The target is a heavy metal transporter from Actinomycetota, and the sequence may be just one domain of it: MTVTEYHVSGMTCGHCEQSVREEVTGVDGVTQIEVSAATGRLVVTSAAPVPEEAIVAAVKEAGYGAVRTESSPEPSTSTSSSCGCC

The starting binder is an antibody Fv, heavy and light variable chains, with each chain numbered straight through from its first residue: VH: QVQLVQSGAEVKETGESLNISCKVSGNLSTKDWISWVRQMPGNGLEWMGRIRPYDSRTNYRPSFQGHVTISADKSTSTAYLQWRSLKASDTAMYYCAREIRIFISDIIPVDAIDIWGQGTMVTVSS VL: EIVMTQSPLTLPVTPGAPASISCRSSQSVLLSESKSFLDWYLQKPGQSPQLLIYLSSSRFSGVPDRFSGSGSGTDFTLKISRVEAEDVGVYYCMQSFAGYDFGQGTRLEIK

The two are predicted to dock like this:
């Protein structure tokens, strides 16, 4: 079991969460996902390590950007991220 | 071989509605996006938003949210950009563009905007 | 939004000379150690934009090998090894990490 955490910029509503969940669930090896638009937190659980690039690409397909976190992510103050999630 | 063909130039007055179109010659896949890009006179390019015609999922630049509507008809492979009430500041060239899927390996797809329409000039007088 | 800053904004070049255009993003657009979500476009006079470089360094199909892209994360460079008359136009960088944002453009002119 591998658990990885990402910060996702641009999520502002519940539809954003569902779009990210849909795309990331489609990545081979992903078994469980926690995503919060309120915090920008994405937690990916997988049976074996999943390439970071695959998660970043899946989040981009949903319309957002993801960065792997190892410590507190830098705060994003941008409200200018894509707003088409709703 | 694939082309994006846009509707013709428009001359309008402030407050009028407008719907311009972008037709894709050929079939769209379920993963294809159509973006709209604005170029105001003498200025650079500004991405407005995009639509995936298969399921009508949209992403908007926040400054355009609520001002324009992006829609699509997947049966005709056509995307639309619509204003309910034009402003003089809407005077610009408008491009549609298709995102092409490029694989950097067998398992990691990325998209790039590669095919652009010819542009639609919209002129809005006060 | 990610602010994309290009320099110079105007670039006069003698035919046959090299040219270099810089693009800086306000935050990282990294995909992996060697690839970033940074594309380069050329808009020739009176034409629609055309893709030159994607993922910071990959030449798009049909683009001459005198064009090359480099950089990672926040700092990117487009180079033209020998400028030709057909290279005149406005060059844009664009981030594709989160939404899309273009730089202001660099007008390349023959001197």
């Amino acid at each position: 079991m591998t658990v990885t955490e990402y910060h996702v910029s641009g999520m502002t509503c519940g539809h954003c969460e569902q779009s990210v969940r849909e795309e990331v669930t489609g990545v081979d090896g992903v078994t469980q996902i926690e995503v919060s638009a309120a915090t920008g937190r994405l937690v990916v659980t997988s049976a074996a390590p999943v390439p970071e690039e695959a998660i970043v690409a899946a989040v981009k397909e949903a319309g957002y950007g993801a960065v792997r976190t190892e410590s507190s992510p830098e705060p994003s103050t941008s409200t200018s991220s894509s707003c088409g999630c709703c | 071989q694939v082309q994006l063909v846009q509707s013709g130039a428009e001359v309008k007055e402030t407050g009028e509605s407008l719907n311009i179109s972008c037709k894709v010659s050929g079939n769209l896949s379920t993963k294809d996006w159509i973006s709209w890009v604005r170029q105001m006179p003498g200025n650079g390019l500004e991405w407005m938003g995009r639509i995936r015609p298969y399921d009508s999922r949209t992403n908007y630049r926040p400054s355009f949210q609520g001002h324009v509507t992006i829609s699509a008809d997947k049966s005709t492979s056509t995307a639309y950009l619509q204003w309910r009430s034009l402003k003089a500041s809407d005077t610009a060239m408008y491009y549609c563009a298709r995102e092409i899927r490029i694989f950097i390996s067998d398992i990691i797809p990325v998209d790039a905007i590669d095919i652009w329409g010819q542009g639609t000039m919209v002129t809005v007088s006060s | 939004e990610i602010v994309m800053t290009q320099s110079p904004l105007t670039l006069p070049v003698t035919p046959g000379a090299p040219a270099s255009i810089s693009c800086r993003s306000s935050q990282s657009v990294l995909l992996s150690e060697s690839k970033s979500f940074l594309d380069w476009y050329l808009q020739k006079p009176g034409q629609s934009p055309q893709l030159l470089i994607y993922l910071s360094s990959s030449r798009f199909s049909g683009v001459p090998d005198r064009f090359s892209g480099s950089g990672s994360g926040t700092d990117f460079t487009l180079k033209i090894s020998r400028v030709e008359a057909e290279d005149v136009g406005v060059y844009y960088c664009m981030q594709s990490f989160a939404g899309y944002d273009f730089g202001q453009g660099t007008r390349l002119e023959i001197k």

Every structure and every change in binding described here comes from a computational model's predictions; none of it was observed in an experiment.

How would you rate heavy-chain R50D plus light-chain F37W as a change to the binder's predicted binding? Heavy-chain R50, in CDR-H2, sits close to the target's K60, positive beside positive. Light-chain F37, in CDR-L1, packs against the target's V56 and K60. Harmful, most likely: the candidate is predicted to bind worse, and the starting design stays the best design so far. The model offers no trustworthy contacts for either new residue. An acid at position 50 might seem to suit K60, but the target's E61 is right beside it, so the new charge may simply meet a different repulsion.

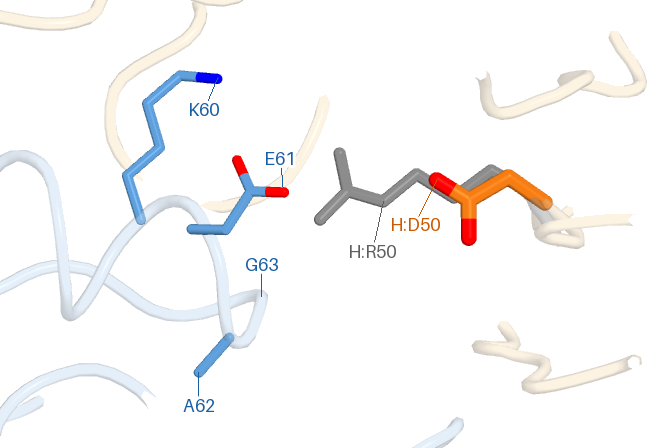
Heavy-chain R50D laid onto the earlier design's pose, with the old side chain in gray, the new one in orange and the target's K60, E61, A62 and G63 in blue. The close-ups each come from a single predicted structure, whose polar contacts are dashed; the text goes by what most predictions agree on, which may be fewer bonds.

A colleague thinks that heavy-chain N59F, light-chain S96N and light-chain G99E together make a poorer predicted binder than the best design so far. Is that true? All three residues touch the target only lightly: N59 in CDR-H2 meets A62, G63 and G84, while S96 and G99 in CDR-L3 meet K60 and G63 respectively. Yes, the colleague is right; predicted binding gets worse, and nothing is carried forward. The new contacts can't be read with confidence. One plausible reason is bulk, since F59 and E99 are both much larger than what they replace.

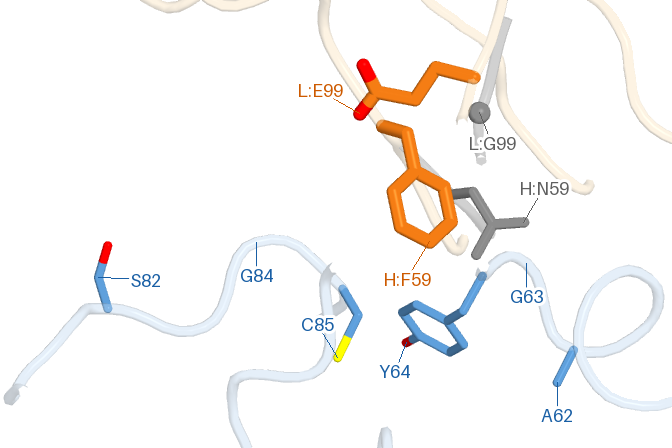
Heavy-chain N59F and light-chain G99E, with the target's A62, G63, Y64, S82, G84 and C85.

True or false: light-chain S96M with F97L makes the binder a weaker predicted binder. Both sit in CDR-L3. S96 brushes the target's K60, and F97 packs on a strand formed by G65, A66 and V67. True, it is expected to be weaker, so the starting design still stands. No reliable pose shows where M96 and L97 go. L97 is still greasy but has no aromatic ring, which may leave it a poorer cover for that strand.

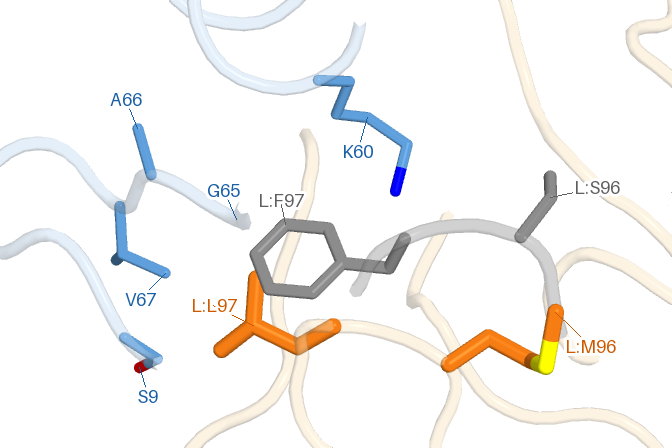
Light-chain F97L and S96M, with the target's S9, K60, G65, A66 and V67.

Is the candidate with light-chain F97D and Y100W a stronger predicted binder? It changes the same strand-facing F97, along with Y100, a CDR-L3 neighbor in slight contact with the target's K60. No, it is modelled as weaker, and the best design so far is unchanged. The contacts of the new residues are too uncertain to describe. A likely problem is D97, which would bring a charge to a mostly nonpolar patch.

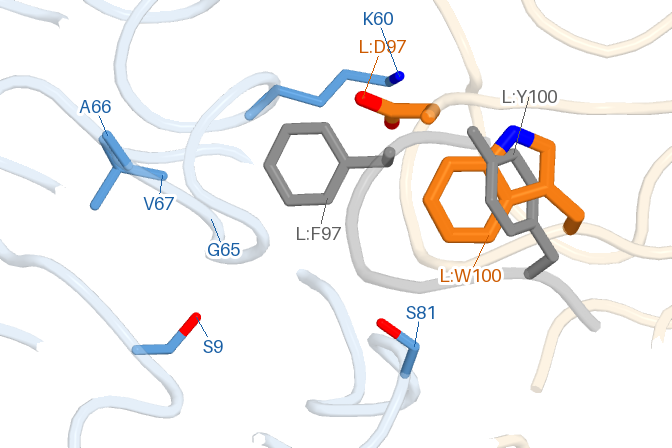
Light-chain F97D and Y100W, with the target's S9, K60, G65, A66, V67 and S81.

Up, down or flat: where does predicted binding go after heavy-chain T58M and light-chain F97W? T58, in CDR-H2, lightly touches the target's G84 and C85, and F97 is the familiar contact with G65, A66 and V67. Up. This candidate becomes the best design so far, and both replacements are carried forward. W97 now packs on S9, G65 and A66, while M58 has no lasting contact with the target. Heavy-chain I108, in CDR-H3, also reaches the target's A54. The larger aromatic surface of W97 may help, though the two replacements were not tried apart.

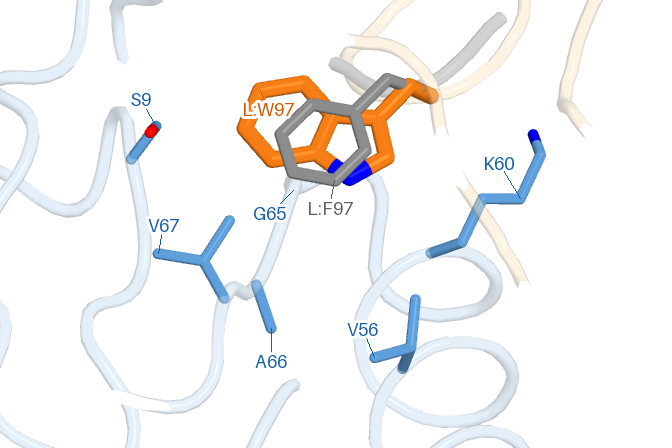
Light-chain F97W, with the target's S9, V56, K60, G65, A66 and V67.

How would you rate heavy-chain R101K plus light-chain A98D for their effect on predicted binding? R101, in CDR-H3, forms a salt bridge with the target's E61. A98, in CDR-L3, packs on the target's Y64. Harmful, most likely, and by a large margin, so neither is kept. There is no dependable pose to explain the drop. K101 keeps the positive charge, so the charged D98 against the ring of Y64 is one suspect, but the pair can't be separated.

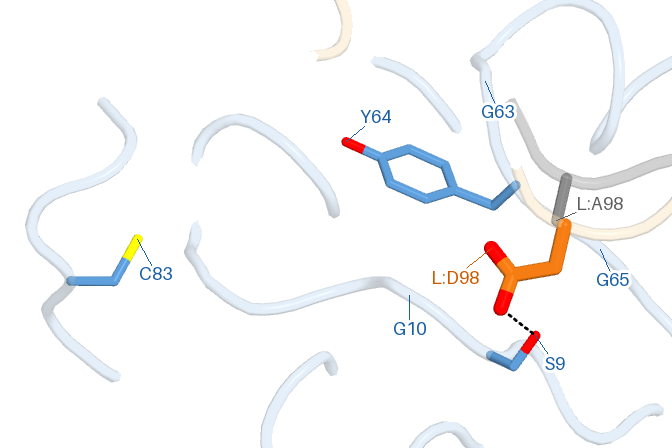
Light-chain A98D, with the target's S9, G10, G63, Y64, G65 and C83.

Is a colleague right to expect poorer predicted binding from heavy-chain N59F and light-chain W97Q? In the best design so far, the side chain of N59 hydrogen-bonds to the backbone of the target's A62, and W97 covers S9, G65 and A66. Yes, and the predicted loss is large; the design with N59 and W97 remains in place. The new side chains have no confidently placed contacts. F59 cannot make a side-chain hydrogen bond and Q97 has no aromatic ring, so both ends of the interface may suffer.

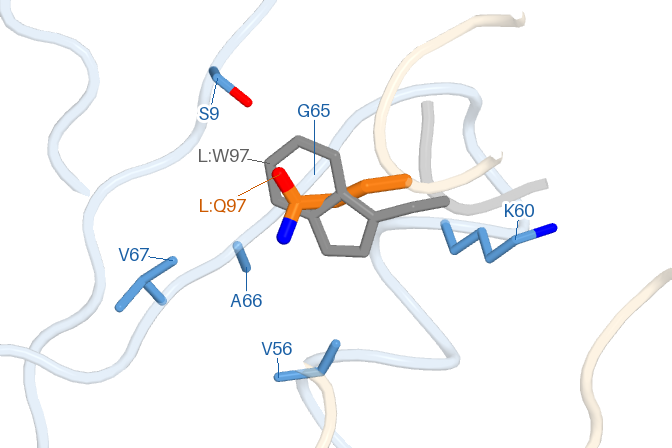
Light-chain W97Q, with the target's S9, V56, K60, G65, A66 and V67.

True or false: heavy-chain D106S and D111T with light-chain Y100S weaken predicted binding. D106, in CDR-H3, has no stable contact with the target. D111, in the same loop, places its negative charge near the target's E61, and Y100 hydrogen-bonds to K60. False; predicted binding barely shifts, and the best design so far is kept. T111 now hydrogen-bonds to K60, but S100 loses that link. Elsewhere, the side chain of heavy-chain R50 hydrogen-bonds to K60's backbone, and heavy-chain E99 forms a salt bridge with K60. Gains and losses around K60 may roughly cancel.

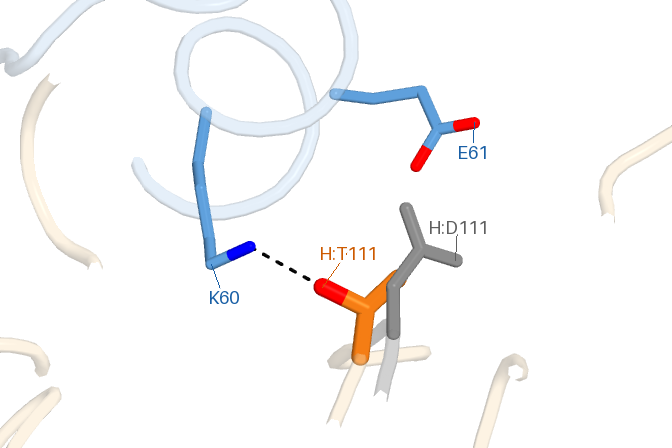
Heavy-chain D111T, with the target's K60 and E61.

Is the candidate with heavy-chain D111E and light-chain S96V a stronger predicted binder? D111 is still the acid near the target's E61, and S96 now makes a hydrogen bond to K60 through its own backbone. No, it is predicted to be far weaker, and both replacements are dropped. The model gives no clear view of the new contacts. E111 retains the negative charge facing E61 and is longer, so the repulsion probably remains.

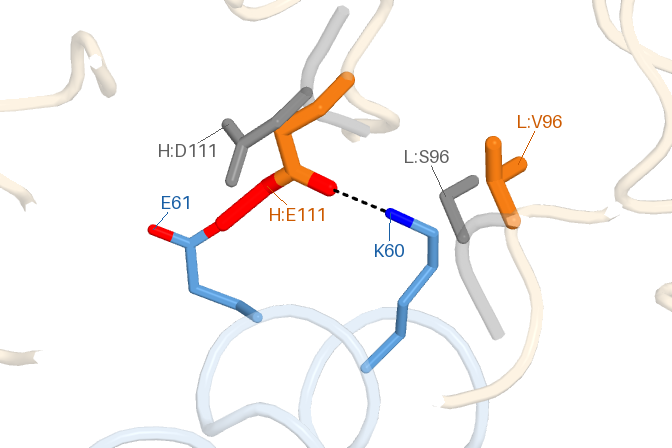
Heavy-chain D111E and light-chain S96V, with the target's K60 and E61.

Up, down or flat: predicted binding after heavy-chain I108L and light-chain G99R? I108 packs on the target's E53 and A54, and G99 just grazes G63. Down, so the best design so far holds its place. Neither new residue has a pose worth interpreting. L108 is as greasy as I108, which makes the large, charged R99 in a glycine's place a reasonable suspect, though not a proven one.

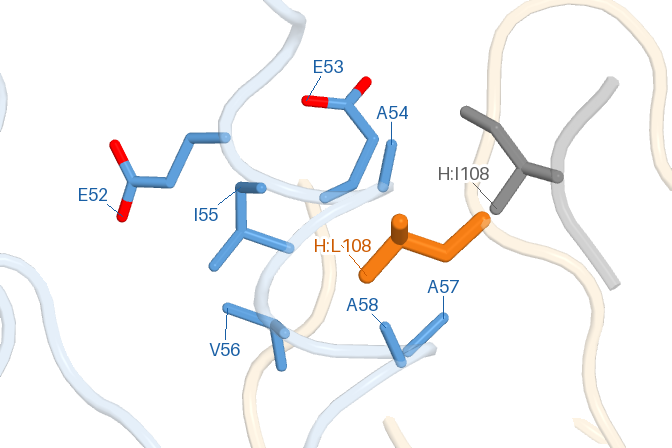
Heavy-chain I108L laid onto the earlier design's pose, with the target's E52, E53, A54, I55, V56, A57 and A58.

How would you rate three CDR-H3 replacements made together, heavy-chain R101Y, I108H and V110L, for predicted binding? R101 pairs with the target's E61, I108 packs on E53 and A54, and V110 lightly touches A57. Harmful, most likely, and none is carried forward. The modelled contacts are again too unsure to use. Y101 cannot supply the positive charge that faced E61, which may account for part of the loss.

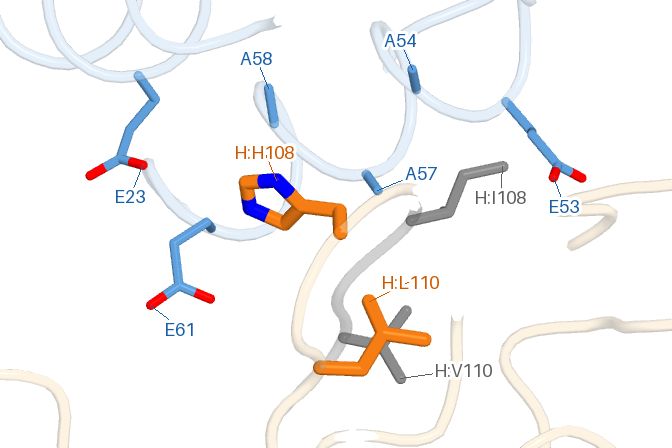
Heavy-chain I108H and V110L, with the target's E23, E53, A54, A57, A58 and E61.

A colleague suspects that heavy-chain R52H with light-chain F37V binds more poorly than the best design so far. Do the predictions agree? R52, in CDR-H2, forms salt bridges with the target's E23 and E61, while F37 packs on V56 and K60. They do, and the predicted drop is large, so R52 and F37 stay. No confident picture of H52 or V37 emerges. Histidine is mostly uncharged at neutral pH and valine has no ring, so both contacts are probably weakened.

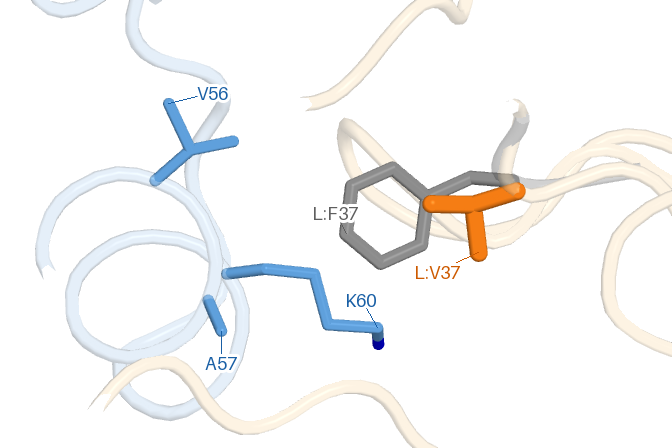
Light-chain F37V laid onto the earlier design's pose, with the target's V56, A57 and K60.

True or false: heavy-chain R57K and I102V with light-chain L30F make a weaker predicted binder. R57, in CDR-H2, forms salt bridges with the target's E22 and E23. I102, in CDR-H3, has no steady contact, and L30, in CDR-L1, lightly touches V56. False; it is predicted to be stronger, and all three replacements join the best design so far. K57 sits loosely against S19, E22 and E23, while V102 and F30 have no lasting contact. Light-chain S32 gains a hydrogen bond to E53. K57 keeps the positive charge near two acids, but the contacts don't really explain the improvement.

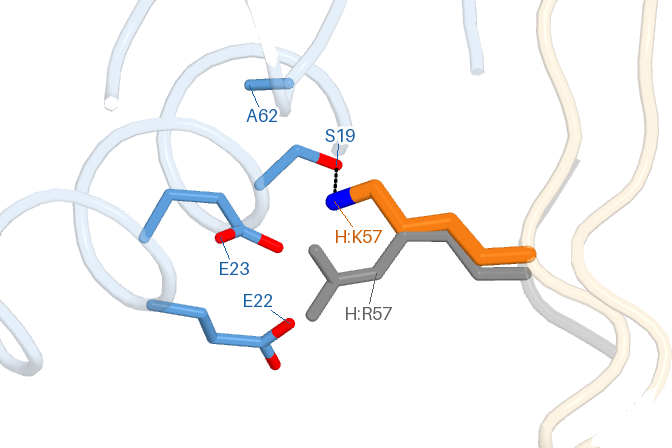
Heavy-chain R57K, with the target's S19, E22, E23 and A62.

Is the candidate with heavy-chain D106S and D111T, this time with light-chain Y100 left alone, a stronger predicted binder? D106 still has no steady contact, and D111 still points its charge toward the target's E61. Yes, stronger, and both replacements are carried forward. T111 lightly touches K60 and E61, S106 touches nothing consistently, and light-chain S32 loses its hydrogen bond to E53. Relief of the repulsion at E61 is a sensible inference. The earlier result with Y100S hints that Y100 is worth keeping, but the surrounding design has changed since then.

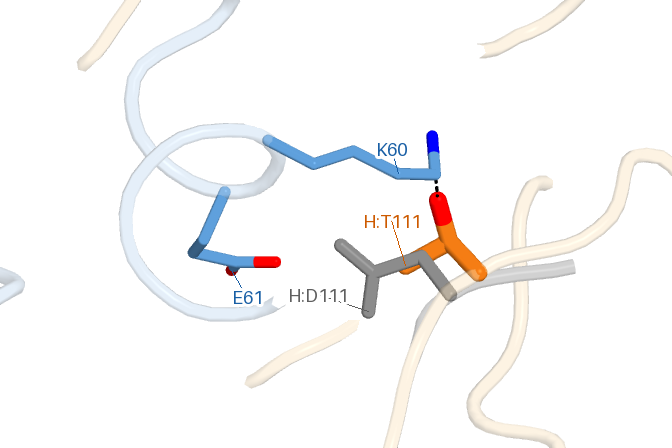
Heavy-chain D111T, with the target's K60 and E61.

Up, down or flat: predicted binding after heavy-chain I104V and light-chain S96D? I104, in CDR-H3, packs on the target's E53, and S96 holds K60 with a backbone hydrogen bond. Down, so neither is kept. D96 keeps that backbone bond and also packs on K60, yet this doesn't rescue the candidate. V104 only skims E53, and heavy-chain V110 no longer packs on K60. The smaller V104 may give up useful contact.

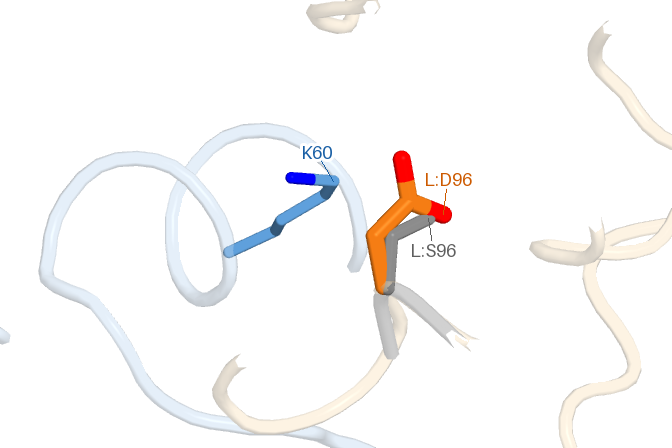
Light-chain S96D, with the target's K60.

How would you rate heavy-chain K57L, P109D and T111S together for predicted binding? K57 now forms a salt bridge with the target's E22. P109, in CDR-H3, lightly touches A57, and T111 lightly touches K60 and E61. Harmful, most likely, and severely so; the best design so far is untouched. The new contacts can't be trusted in detail. L57 removes a positive charge facing acids, and D109 adds a negative one to a loop near E61, so unfavorable charge is the likeliest theme.

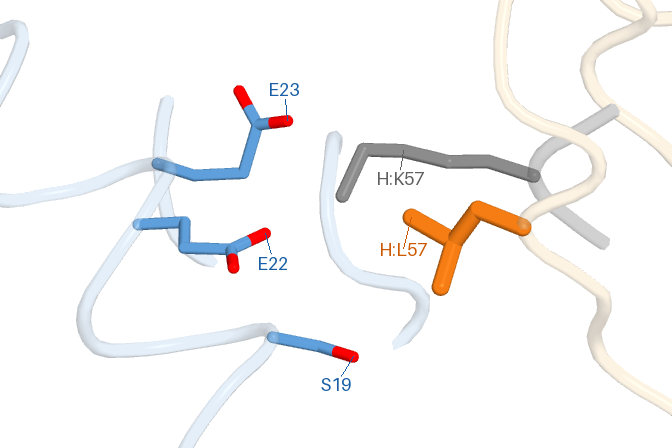
Heavy-chain K57L, with the target's S19, E22 and E23.

Is it true, as a colleague believes, that heavy-chain I108T with D114M gives a poorer predicted binder than the best design so far? I108 packs on the target's E53 and A54, while D114, at the far end of CDR-H3, has no steady contact. No, it is predicted to bind more strongly, and both replacements are carried forward. T108 packs only on A54, and M114 still touches nothing steadily. T111 now hydrogen-bonds to E61 through both its backbone and its side chain, and light-chain S32 bonds to E53 again. In exchange, heavy-chain W33 and R52 lose their contacts with E61. The new hydrogen bonds may outweigh those losses.

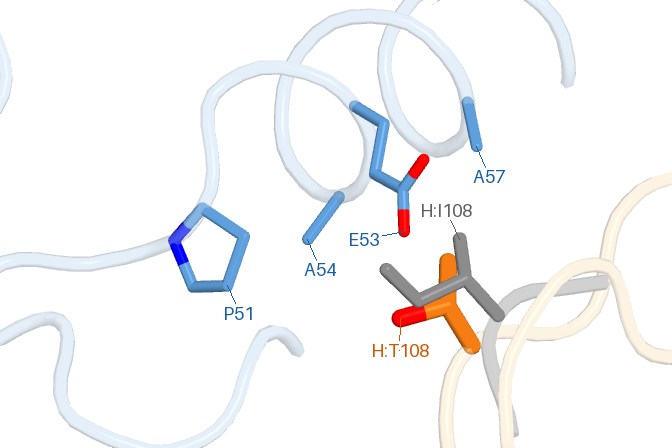
Heavy-chain I108T, with the target's P51, E53, A54 and A57.

True or false: heavy-chain I104R and T108G with light-chain F37M weaken predicted binding. I104 packs on the target's E53, T108 on A54, and F37 on V56 and K60. True, and by a wide margin, so all three are rejected. R104 does gain a salt bridge with E53, and M37 touches V56, A57 and K60. But G108 has no steady contact, and T111 loses both hydrogen bonds to E61. Heavy-chain V110 shifts from A57 to E53, and I107 moves onto A54. One new salt bridge probably doesn't repay the disrupted loop.

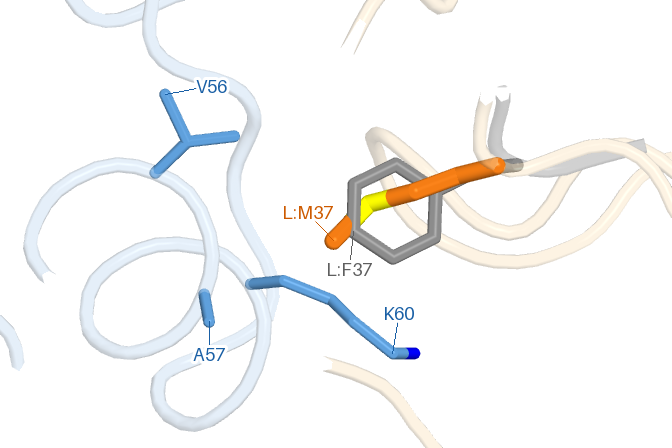
Light-chain F37M, with the target's V56, A57 and K60.

The overall best is therefore the candidate that added heavy-chain I108T and D114M. It is predicted to bind far better than the starting design, with moderate confidence in its modelled interface: VH: QVQLVQSGAEVKETGESLNISCKVSGNLSTKDWISWVRQMPGNGLEWMGRIRPYDSKMNYRPSFQGHVTISADKSTSTAYLQWRSLKASDTAMYYCAREIRVFISSITPVTAIMIWGQGTMVTVSS VL: EIVMTQSPLTLPVTPGAPASISCRSSQSVFLSESKSFLDWYLQKPGQSPQLLIYLSSSRFSGVPDRFSGSGSGTDFTLKISRVEAEDVGVYYCMQSWAGYDFGQGTRLEIK

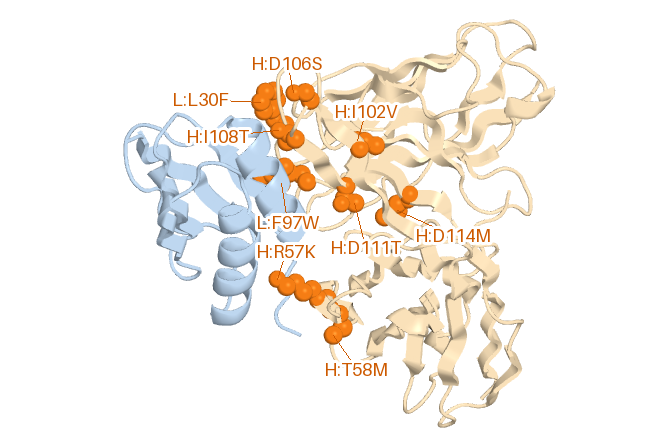
The whole final complex, with the target in pale blue, the binder in pale orange and the side chains that differ from the start shown as orange spheres.

What does this target want from a binder? The predictions favor positive charge on CDR-H2, facing the target's E22 and E23. Arginine and lysine both appear in improving designs at heavy-chain 57, while leucine there, and histidine at 52, came only in candidates that lost badly. Heavy-chain N59 is best left polar, bonded to A62's backbone; phenylalanine failed there twice, each time in company.

On CDR-H3, the predictions favor a small, uncharged, hydrogen-bonding threonine at 111, near K60 and E61, over either acid. Threonine also does well at 108 against A54, though it arrived alongside D114M. Isoleucine at 104 looks worth keeping over E53, since valine and arginine both appeared in losing sets.

On the light chain, a broad aromatic at 97 suits the strand around S9, G65 and A66: tryptophan came with a gain, while leucine, aspartate and glutamine came with losses. F37 suits V56 and K60 better than any tested substitute, as far as mixed candidates can show. S96 reaches K60 through its backbone, and no replacement there has helped. The things to avoid are acids near E61, charge on the nonpolar strand, and large charged side chains in place of light-chain G99. Most replacements were tested in groups, so these are leanings rather than rules.